Mutating a nanobody against a DUF1825 protein from Thaumasvirus

The target was a DUF1825 domain-containing protein from Thaumasvirus, with this sequence: MDREEKLGHIQDCKNLIDKQKTFYTRLCLASSEDPEASDMKERINALTNAFGYDDLIECMNAMVATLEAAADL

The starting binder was a nanobody of 122 residues: QVQLQESGGGLVQAGGSLRLSCAASGTLSNIILMGWYRQAPGKERELVASIFIDGDTKYADSVKGRFTISRDNAKNTVYLQMNSLKPEDTAVYYCAVIRLLPGFGGEAERYWGQGTQVTVSS

Predicted starting complex, target first:
Amino acid sequence: MDREEKLGHIQDCKNLIDKQKTFYTRLCLASSEDPEASDMKERINALTNAFGYDDLIECMNAMVATLEAAADL
Amino acid sequence: QVQLQESGGGLVQAGGSLRLSCAASGTLSNIILMGWYRQAPGKERELVASIFIDGDTKYADSVKGRFTISRDNAKNTVYLQMNSLKPEDTAVYYCAVIRLLPGFGGEAERYWGQGTQVTVSS
Repeated sequence: MDREEKLGHIQDCKNLIDKQKTFYTRLCLASSEDPEASDMKERINALTNAFGYDDLIECMNAMVATLEAAADL
Repeated sequence: QVQLQESGGGLVQAGGSLRLSCAASGTLSNIILMGWYRQAPGKERELVASIFIDGDTKYADSVKGRFTISRDNAKNTVYLQMNSLKPEDTAVYYCAVIRLLPGFGGEAERYWGQGTQVTVSS
């Protein structure tokens, strides 16, 4: 109802998504030297592909676009 | 491909301040990590500061407390506020970004700016 409250909640969701992007990026950067990081990256990508996306960052960007559309920008 | 445009370098007296800026353009998806490196004559390029999209930062020990990195995610621009400058800070400063390639899960490309000269006179 209150536009400012809706935008605040959307911003909180965006902040959480940014933390997940950071975590995933750290995982990708570690993968060449850490087999457990590589295995986790591959599992995440397999799940992401099962939901119809080519990579997790693309999926997260689509979620943000959906949130912004729901808030009527 | 990502293009980087640096600005803000120059000549300054010791104790002074400069603010570097670097704007990214081109393919802007998946630019999660941005940063600044520097290279003084006869030395290897070294990390000065880096910042993730969520605001998490890292600094070289030699600049902690004097330099502050920040970014504007809407503009894909990274800044380096340099205070209490010393002659030892004299170097070419390079903007860098890391972009994860879409569809390849974890493959990263690193892009460099052309560099901007910072000269600190005693």

The site lay mostly on target helices, taking in a stretch from Asp18 to Leu29 and a second patch around Ile57, beside the loop residue Asp55. The nanobody met it with all three binding loops, CDR1, CDR2 and CDR3. Residues are numbered sequentially along each chain, not by an antibody scheme. Every structure and every verdict on binding here came from computation rather than experiment. Each design added one mutation to the running best, which at first was the starting nanobody.

The first design changed binder leucine 100 to phenylalanine. This CDR3 leucine had rested against target Tyr24, Thr25 and Cys28. The design ranked far lower than the start. No reliable pose emerged, so there were no new contacts to inspect, though the larger, rigid ring may have been hard to fit in this version of the binder.

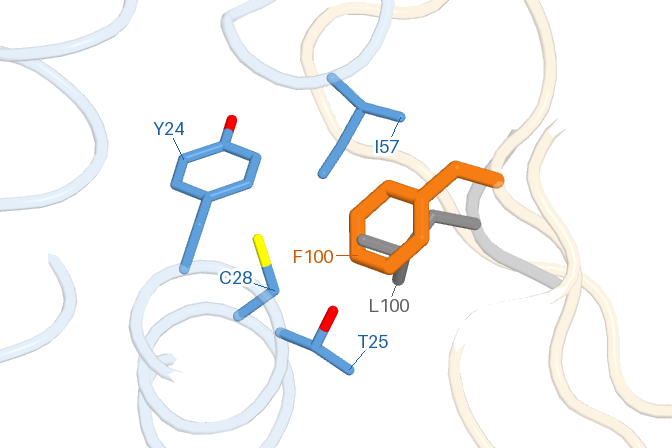
Leucine 100 to phenylalanine beside target Tyr24, Thr25, Cys28 and Ile57, with the old side chain in gray, the new one in orange and target residues in blue. These views use one predicted model apiece and draw its polar contacts as dashes; the description keeps to bonds found in a majority of the models.

In CDR2, isoleucine 53, which lay against target Asp18 and Lys21, was changed to leucine. This underperformed by a wide margin in silico, and the nanobody could not be placed with confidence. The two residues are the same size but branch at different carbons, which suggested that shape mattered here.

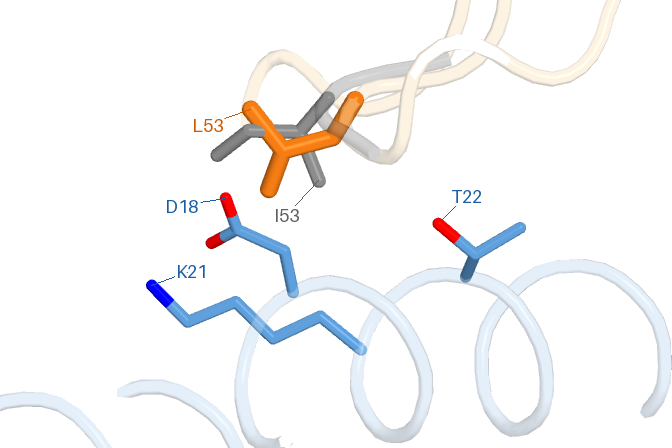
Isoleucine 53 to leucine, near target Asp18, Lys21 and Thr22.

Next came binder aspartate 54 to asparagine. The aspartate had touched target Asp18, Lys19 and Thr22, forming a hydrogen bond to the threonine. The design fell far below the running best and gave no dependable pose. Asparagine keeps roughly the same shape without the charge, so a lost attraction to target Lys19 was one possible cause.

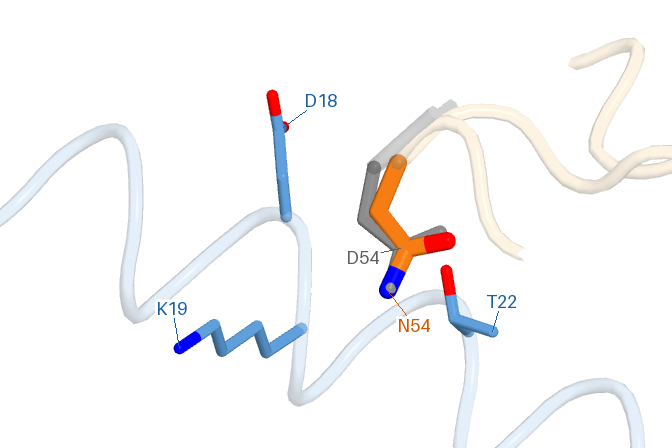
Aspartate 54 to asparagine, with target Asp18, Lys19 and Thr22.

Binder isoleucine 53, the neighbor of target Asp18 and Lys21, was then mutated to valine. The result ranked far lower, with the complex left uncertain. Valine keeps the early branch of isoleucine but is one carbon smaller. Together with the leucine result, this implied that both reach and branching counted.

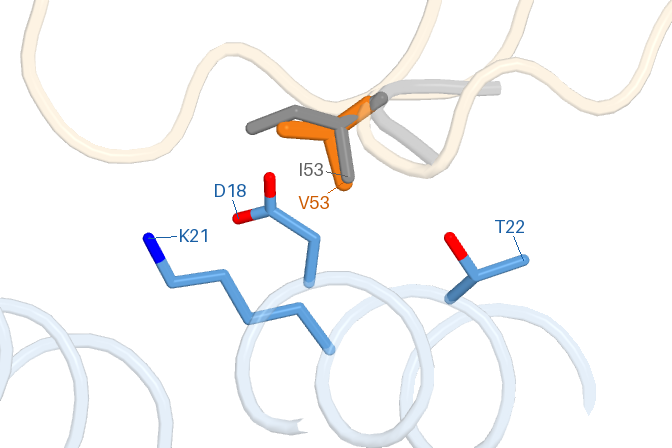
Isoleucine 53 to valine, with target Asp18, Lys21 and Thr22.

The following design changed lysine 58 to glutamate in CDR2, where the lysine had made no consistent contact with the target. It outperformed the start in silico and became the running best. Glu58 only grazed target Arg26, while binder Ile98 gained contact with target Leu29, and binder Leu100 with target Ile57. Replacing a positive charge with a negative one near an arginine probably turned repulsion into attraction, which can act without close packing.

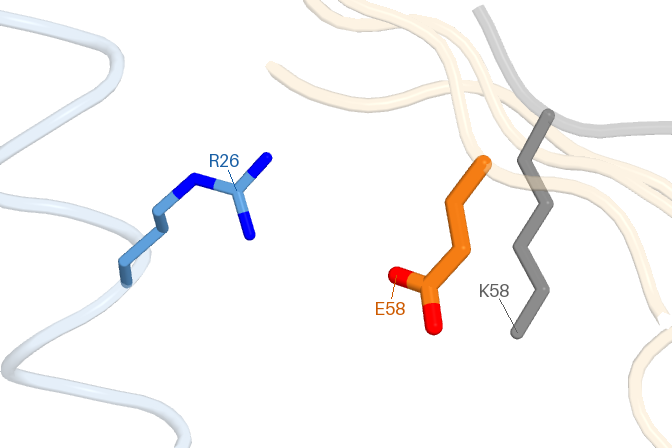
Lysine 58 to glutamate, beside target Arg26.

With Glu58 carried forward, binder aspartate 54 to asparagine was tried again. The aspartate still sat against target Asp18, Lys19 and Thr22, with its hydrogen bond to Thr22. This design ranked far below the running best and yielded no trustworthy pose. The new acid at position 58 apparently could not stand in for the one removed.

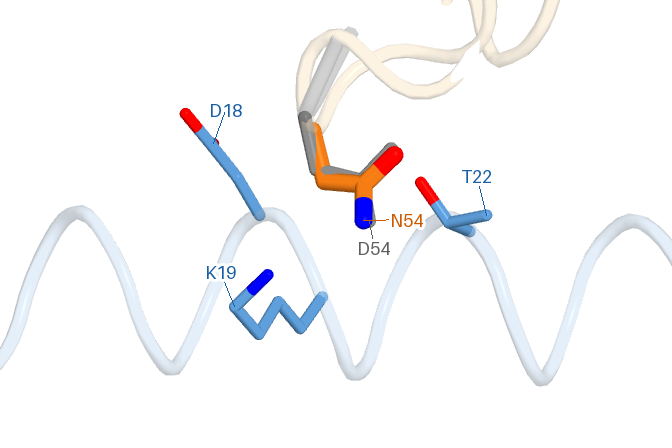
Aspartate 54 to asparagine, laid onto the earlier design's pose, with target Asp18, Lys19 and Thr22.

The same binder residue, with the same three target neighbors, was next changed from aspartate 54 to glutamate. The design underperformed in silico. Glu54 kept those contacts and the hydrogen bond to Thr22, but binder Phe52 lost touch with target Thr25, and binder Asp56 lost its salt bridge to target Arg26. Charge alone was evidently not enough, and making room for the extra carbon may have disturbed the rest of CDR2.

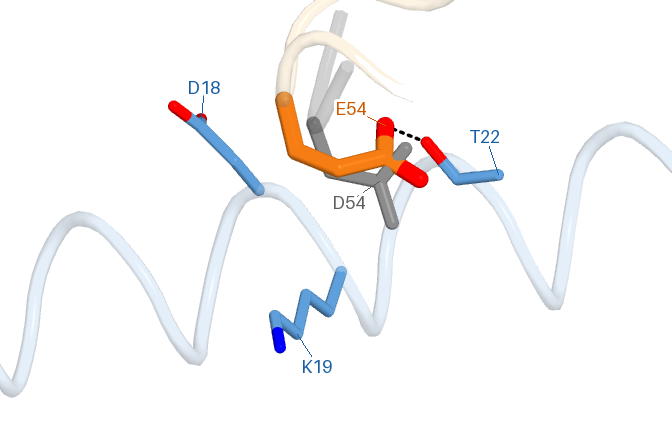
Aspartate 54 to glutamate, among target Asp18, Lys19 and Thr22.

In CDR1, asparagine 30 was changed to alanine. In the running best, the asparagine only brushed target Ile57. The ranking hardly moved, and the mutation was not kept. Ala30 had no lasting contact with the target, so the marginal touch it gave up had probably been worth little.

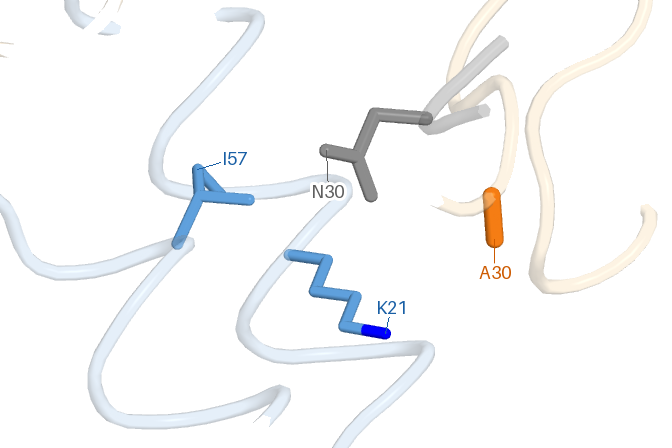
Asparagine 30 to alanine, with target Lys21 and Ile57.

The next mutation was phenylalanine 104 to arginine in CDR3, where the ring had no regular partner on the target. This design ranked higher and became the running best, now carrying Glu58 and Arg104. The backbones of binder Arg104 and Gly105 both gained hydrogen bonds to target Asp55, and binder Asn30 gained one to target Asn61. An arginine near an aspartate might suggest a salt bridge, but the modelled bond came from the main chain. The benefit may have come from a better-seated loop, helped by general charge attraction.

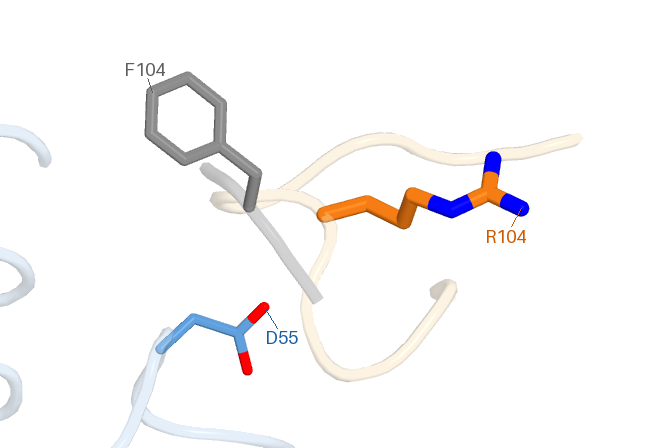
Phenylalanine 104 to arginine, near target Asp55.

On this background, binder leucine 100 was again changed to phenylalanine. The leucine now touched target Tyr24, Thr25 and Ile57. The design underperformed the running best in silico. The ring kept all three neighbors and added target Cys28, but binder Gly103 and Arg104 lost their backbone hydrogen bonds to target Asp55. Extra packing seemed to come at the expense of the loop's polar contacts.

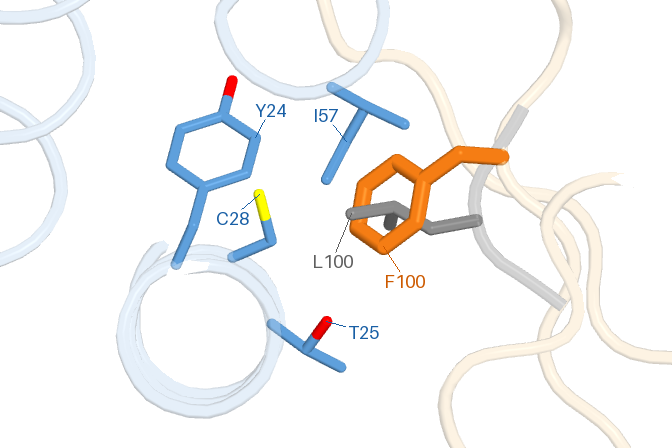
Leucine 100 to phenylalanine, with target Tyr24, Thr25, Cys28 and Ile57.

Phenylalanine 52 to isoleucine followed, replacing a CDR2 ring that lay across target Thr22, Thr25 and Arg26. It ranked far lower, and no convincing complex was predicted. A broad, flat ring can span neighboring turns of a helix, which the smaller branched side chain probably could not do.

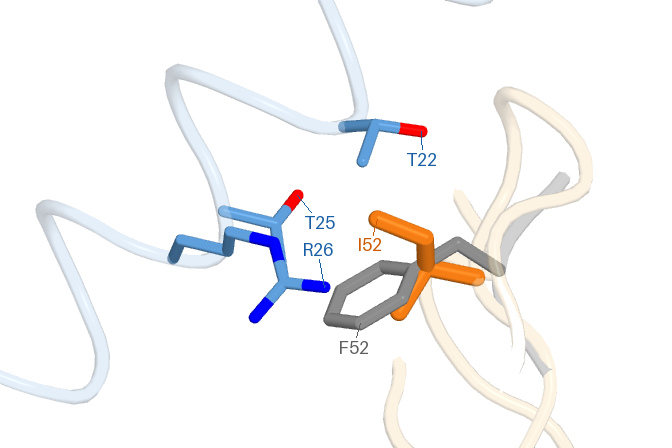
Phenylalanine 52 to isoleucine, laid onto the earlier design's pose, with target Thr22, Thr25 and Arg26.

Binder glutamate 58 was then changed to arginine. By this stage the glutamate formed a salt bridge with target Arg26. The design ranked lower than the running best, and Arg58 found no stable contact. Both lysine and arginine had now done worse than glutamate here, supporting the inference that this part of the target preferred a negative partner.

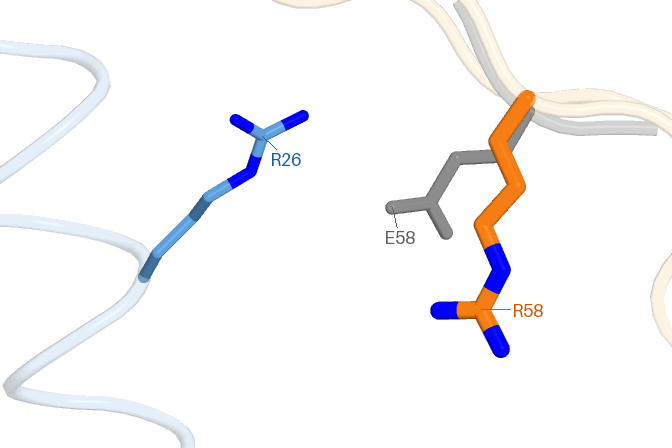
Glutamate 58 to arginine, beside target Arg26.

Another design changed leucine 28 to isoleucine, at a CDR1 position with no sustained target contact. It came out about level with the running best and was not carried forward. The isoleucine also stayed off the target, which probably explained why a change in branching mattered so little.

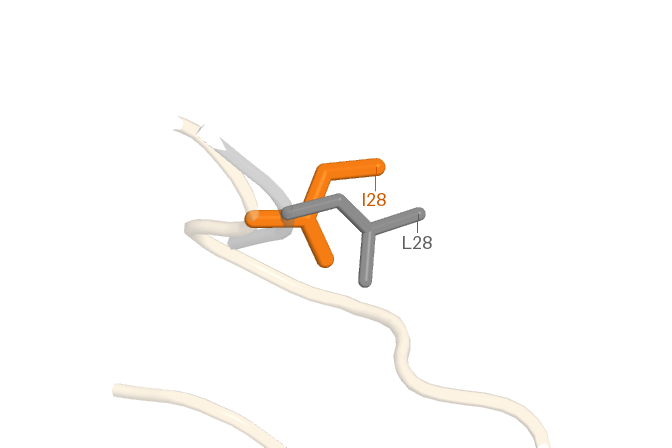
Leucine 28 to isoleucine, with no target residue close enough to be drawn.

Further along CDR1, leucine 33 was changed to isoleucine. The leucine had made glancing contact with target Leu29. The design ranked about the same, leaving the running best in place. Ile33 settled against target Thr25 while binder Phe52 lost its contact with that residue, so the gain and loss may have cancelled.

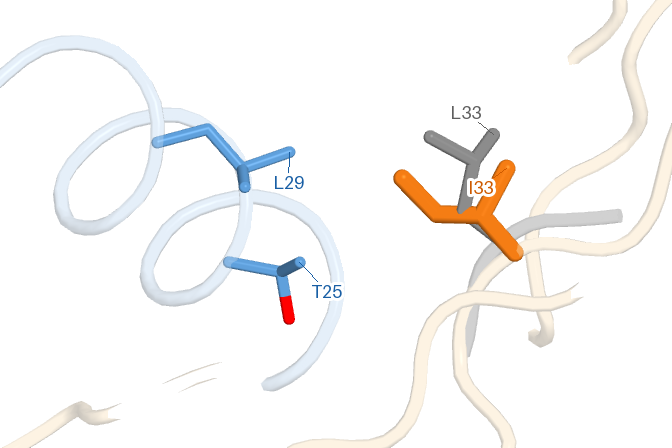
Leucine 33 to isoleucine, with target Thr25 and Leu29.

In CDR3, isoleucine 98, which leaned on target Leu29, was mutated to asparagine. Performance in silico was essentially unchanged, and the isoleucine stayed. Asn98 only skimmed Leu29, suggesting that this hydrophobic contact contributed little to the predicted binding.

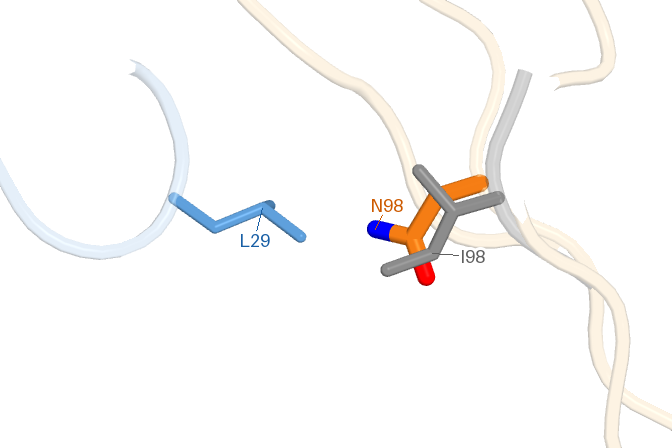
Isoleucine 98 to asparagine, next to target Leu29.

Next was isoleucine 32 to glutamine in CDR1, where the isoleucine sat against target Lys21 and Thr25. The design outperformed the running best in silico and replaced it, adding Gln32 to Glu58 and Arg104. Glutamine touched the same two residues and showed no new hydrogen bond, so the contacts did not explain the gain. A flexible polar side chain may simply have suited a lysine and a threonine better.

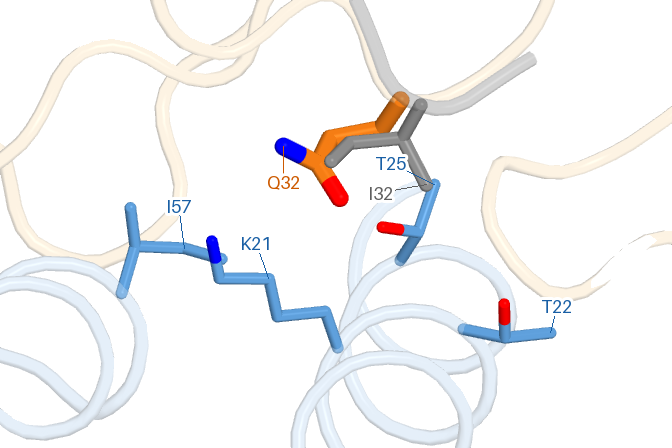
Isoleucine 32 to glutamine, with target Lys21, Thr22, Thr25 and Ile57.

With Gln32 present, binder leucine 100 to phenylalanine came up again. Here the leucine contacted target Tyr24, Thr25, Cys28 and Ile57. The design roughly tied with the running best and was not adopted. Phe100 kept those neighbors, but binder Gly103, Arg104 and Gly105 lost their backbone hydrogen bonds to target Asp55. In exchange, the backbone of binder Gly106 bonded to Asp55, binder Asn30 formed a hydrogen bond to the target's Glu58, and binder Gln32 reached target Ile57. These gains may have offset the losses. The cost of the ring thus depended on the surrounding sequence, although it never beat leucine.

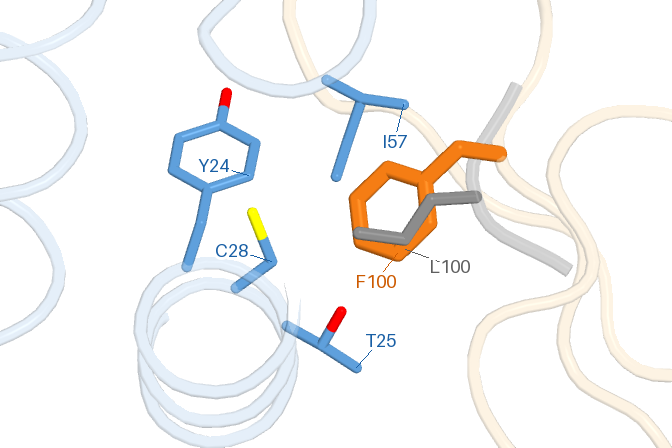
Leucine 100 to phenylalanine, among target Tyr24, Thr25, Cys28 and Ile57.

Binder aspartate 54 to asparagine was also repeated on this background, where the aspartate still met target Asp18, Lys19 and Thr22. This time the ranking held about steady, and the aspartate was retained. Asn54 preserved those contacts, including the hydrogen bond to Thr22, while contact with target Lys21 passed from binder Gln32 to Ile53. The charge was therefore not always required. Perhaps an interface with more support elsewhere could tolerate a loss that had unsettled the earlier designs.

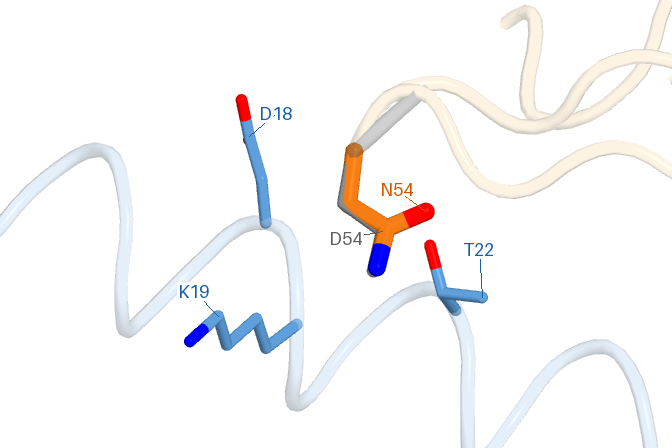
Aspartate 54 to asparagine, beside target Asp18, Lys19 and Thr22.

Binder leucine 100 was then changed to glycine, removing the side chain that lay against target Tyr24, Thr25, Cys28 and Ile57. The design underperformed heavily in silico. Gly100 made no persistent contact, and the nanobody shifted on the target. Backbone hydrogen bonds from binder Arg104 to target Asp55 and from binder Gly105 to target Asn45 disappeared. Binder Gln32 traded target Lys21 for Ile57, while binder Ile53 and Leu101 picked up target Lys21 and Thr25, respectively. The leucine had probably served as an anchor that these new contacts could not replace, and glycine may also have loosened the loop.

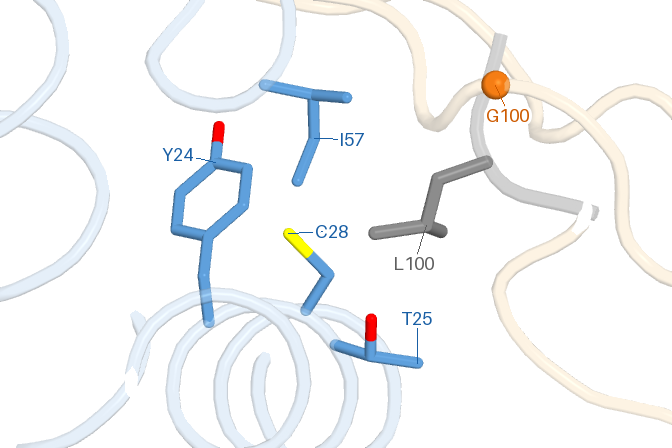
Leucine 100 to glycine, with target Tyr24, Thr25, Cys28 and Ile57.

The best design overall carried lysine 58 to glutamate, phenylalanine 104 to arginine and isoleucine 32 to glutamine. It ranked far higher than the start, and its interface was predicted with moderate confidence. Its sequence was: QVQLQESGGGLVQAGGSLRLSCAASGTLSNIQLMGWYRQAPGKERELVASIFIDGDTEYADSVKGRFTISRDNAKNTVYLQMNSLKPEDTAVYYCAVIRLLPGRGGEAERYWGQGTQVTVSS

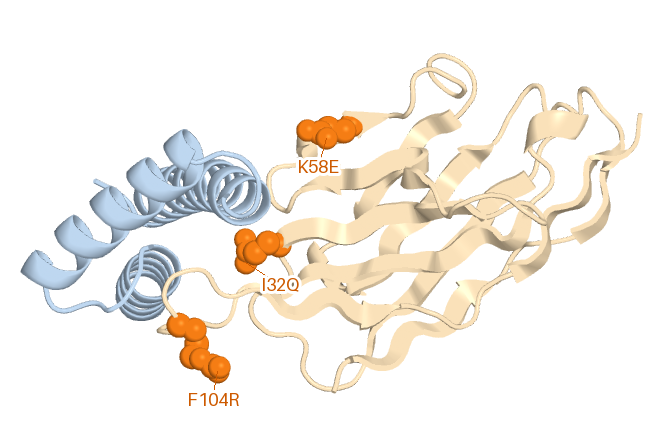
The whole final complex, with the target in pale blue, the binder in pale orange and the side chains that differ from the start as orange spheres.

Against this target, the predictions favored well-fitted hydrophobic side chains at three binder positions. These were leucine at 100 against target Tyr24, Thr25, Cys28 and Ile57, phenylalanine at 52 across target Thr22, Thr25 and Arg26, and isoleucine at 53 beside target Asp18. Around them, the predictions favored polar partners. Binder Glu58 joined Asp56, which was never mutated, in pairing with target Arg26, and binder Gln32 lay against target Lys21 and Thr25. Position 54 called for a short side chain able to hydrogen bond to target Thr22, with aspartate the most dependable choice. Arginine was preferred to phenylalanine at 104, in a CDR3 loop whose backbone bonded to target Asp55 and Asn45.

The same predictions argued against a positive charge at binder position 58, glutamate at 54, isoleucine at 52, glycine at 100, and even the mild changes to leucine or valine at 53. Phenylalanine at 100 and asparagine at 54 were at best neutral, and only in the most improved background. The substitutions tried at 28, 30, 33 and 98 made little difference. All three computed gains came from changing residues around the hydrophobic anchors while leaving the anchors themselves in place.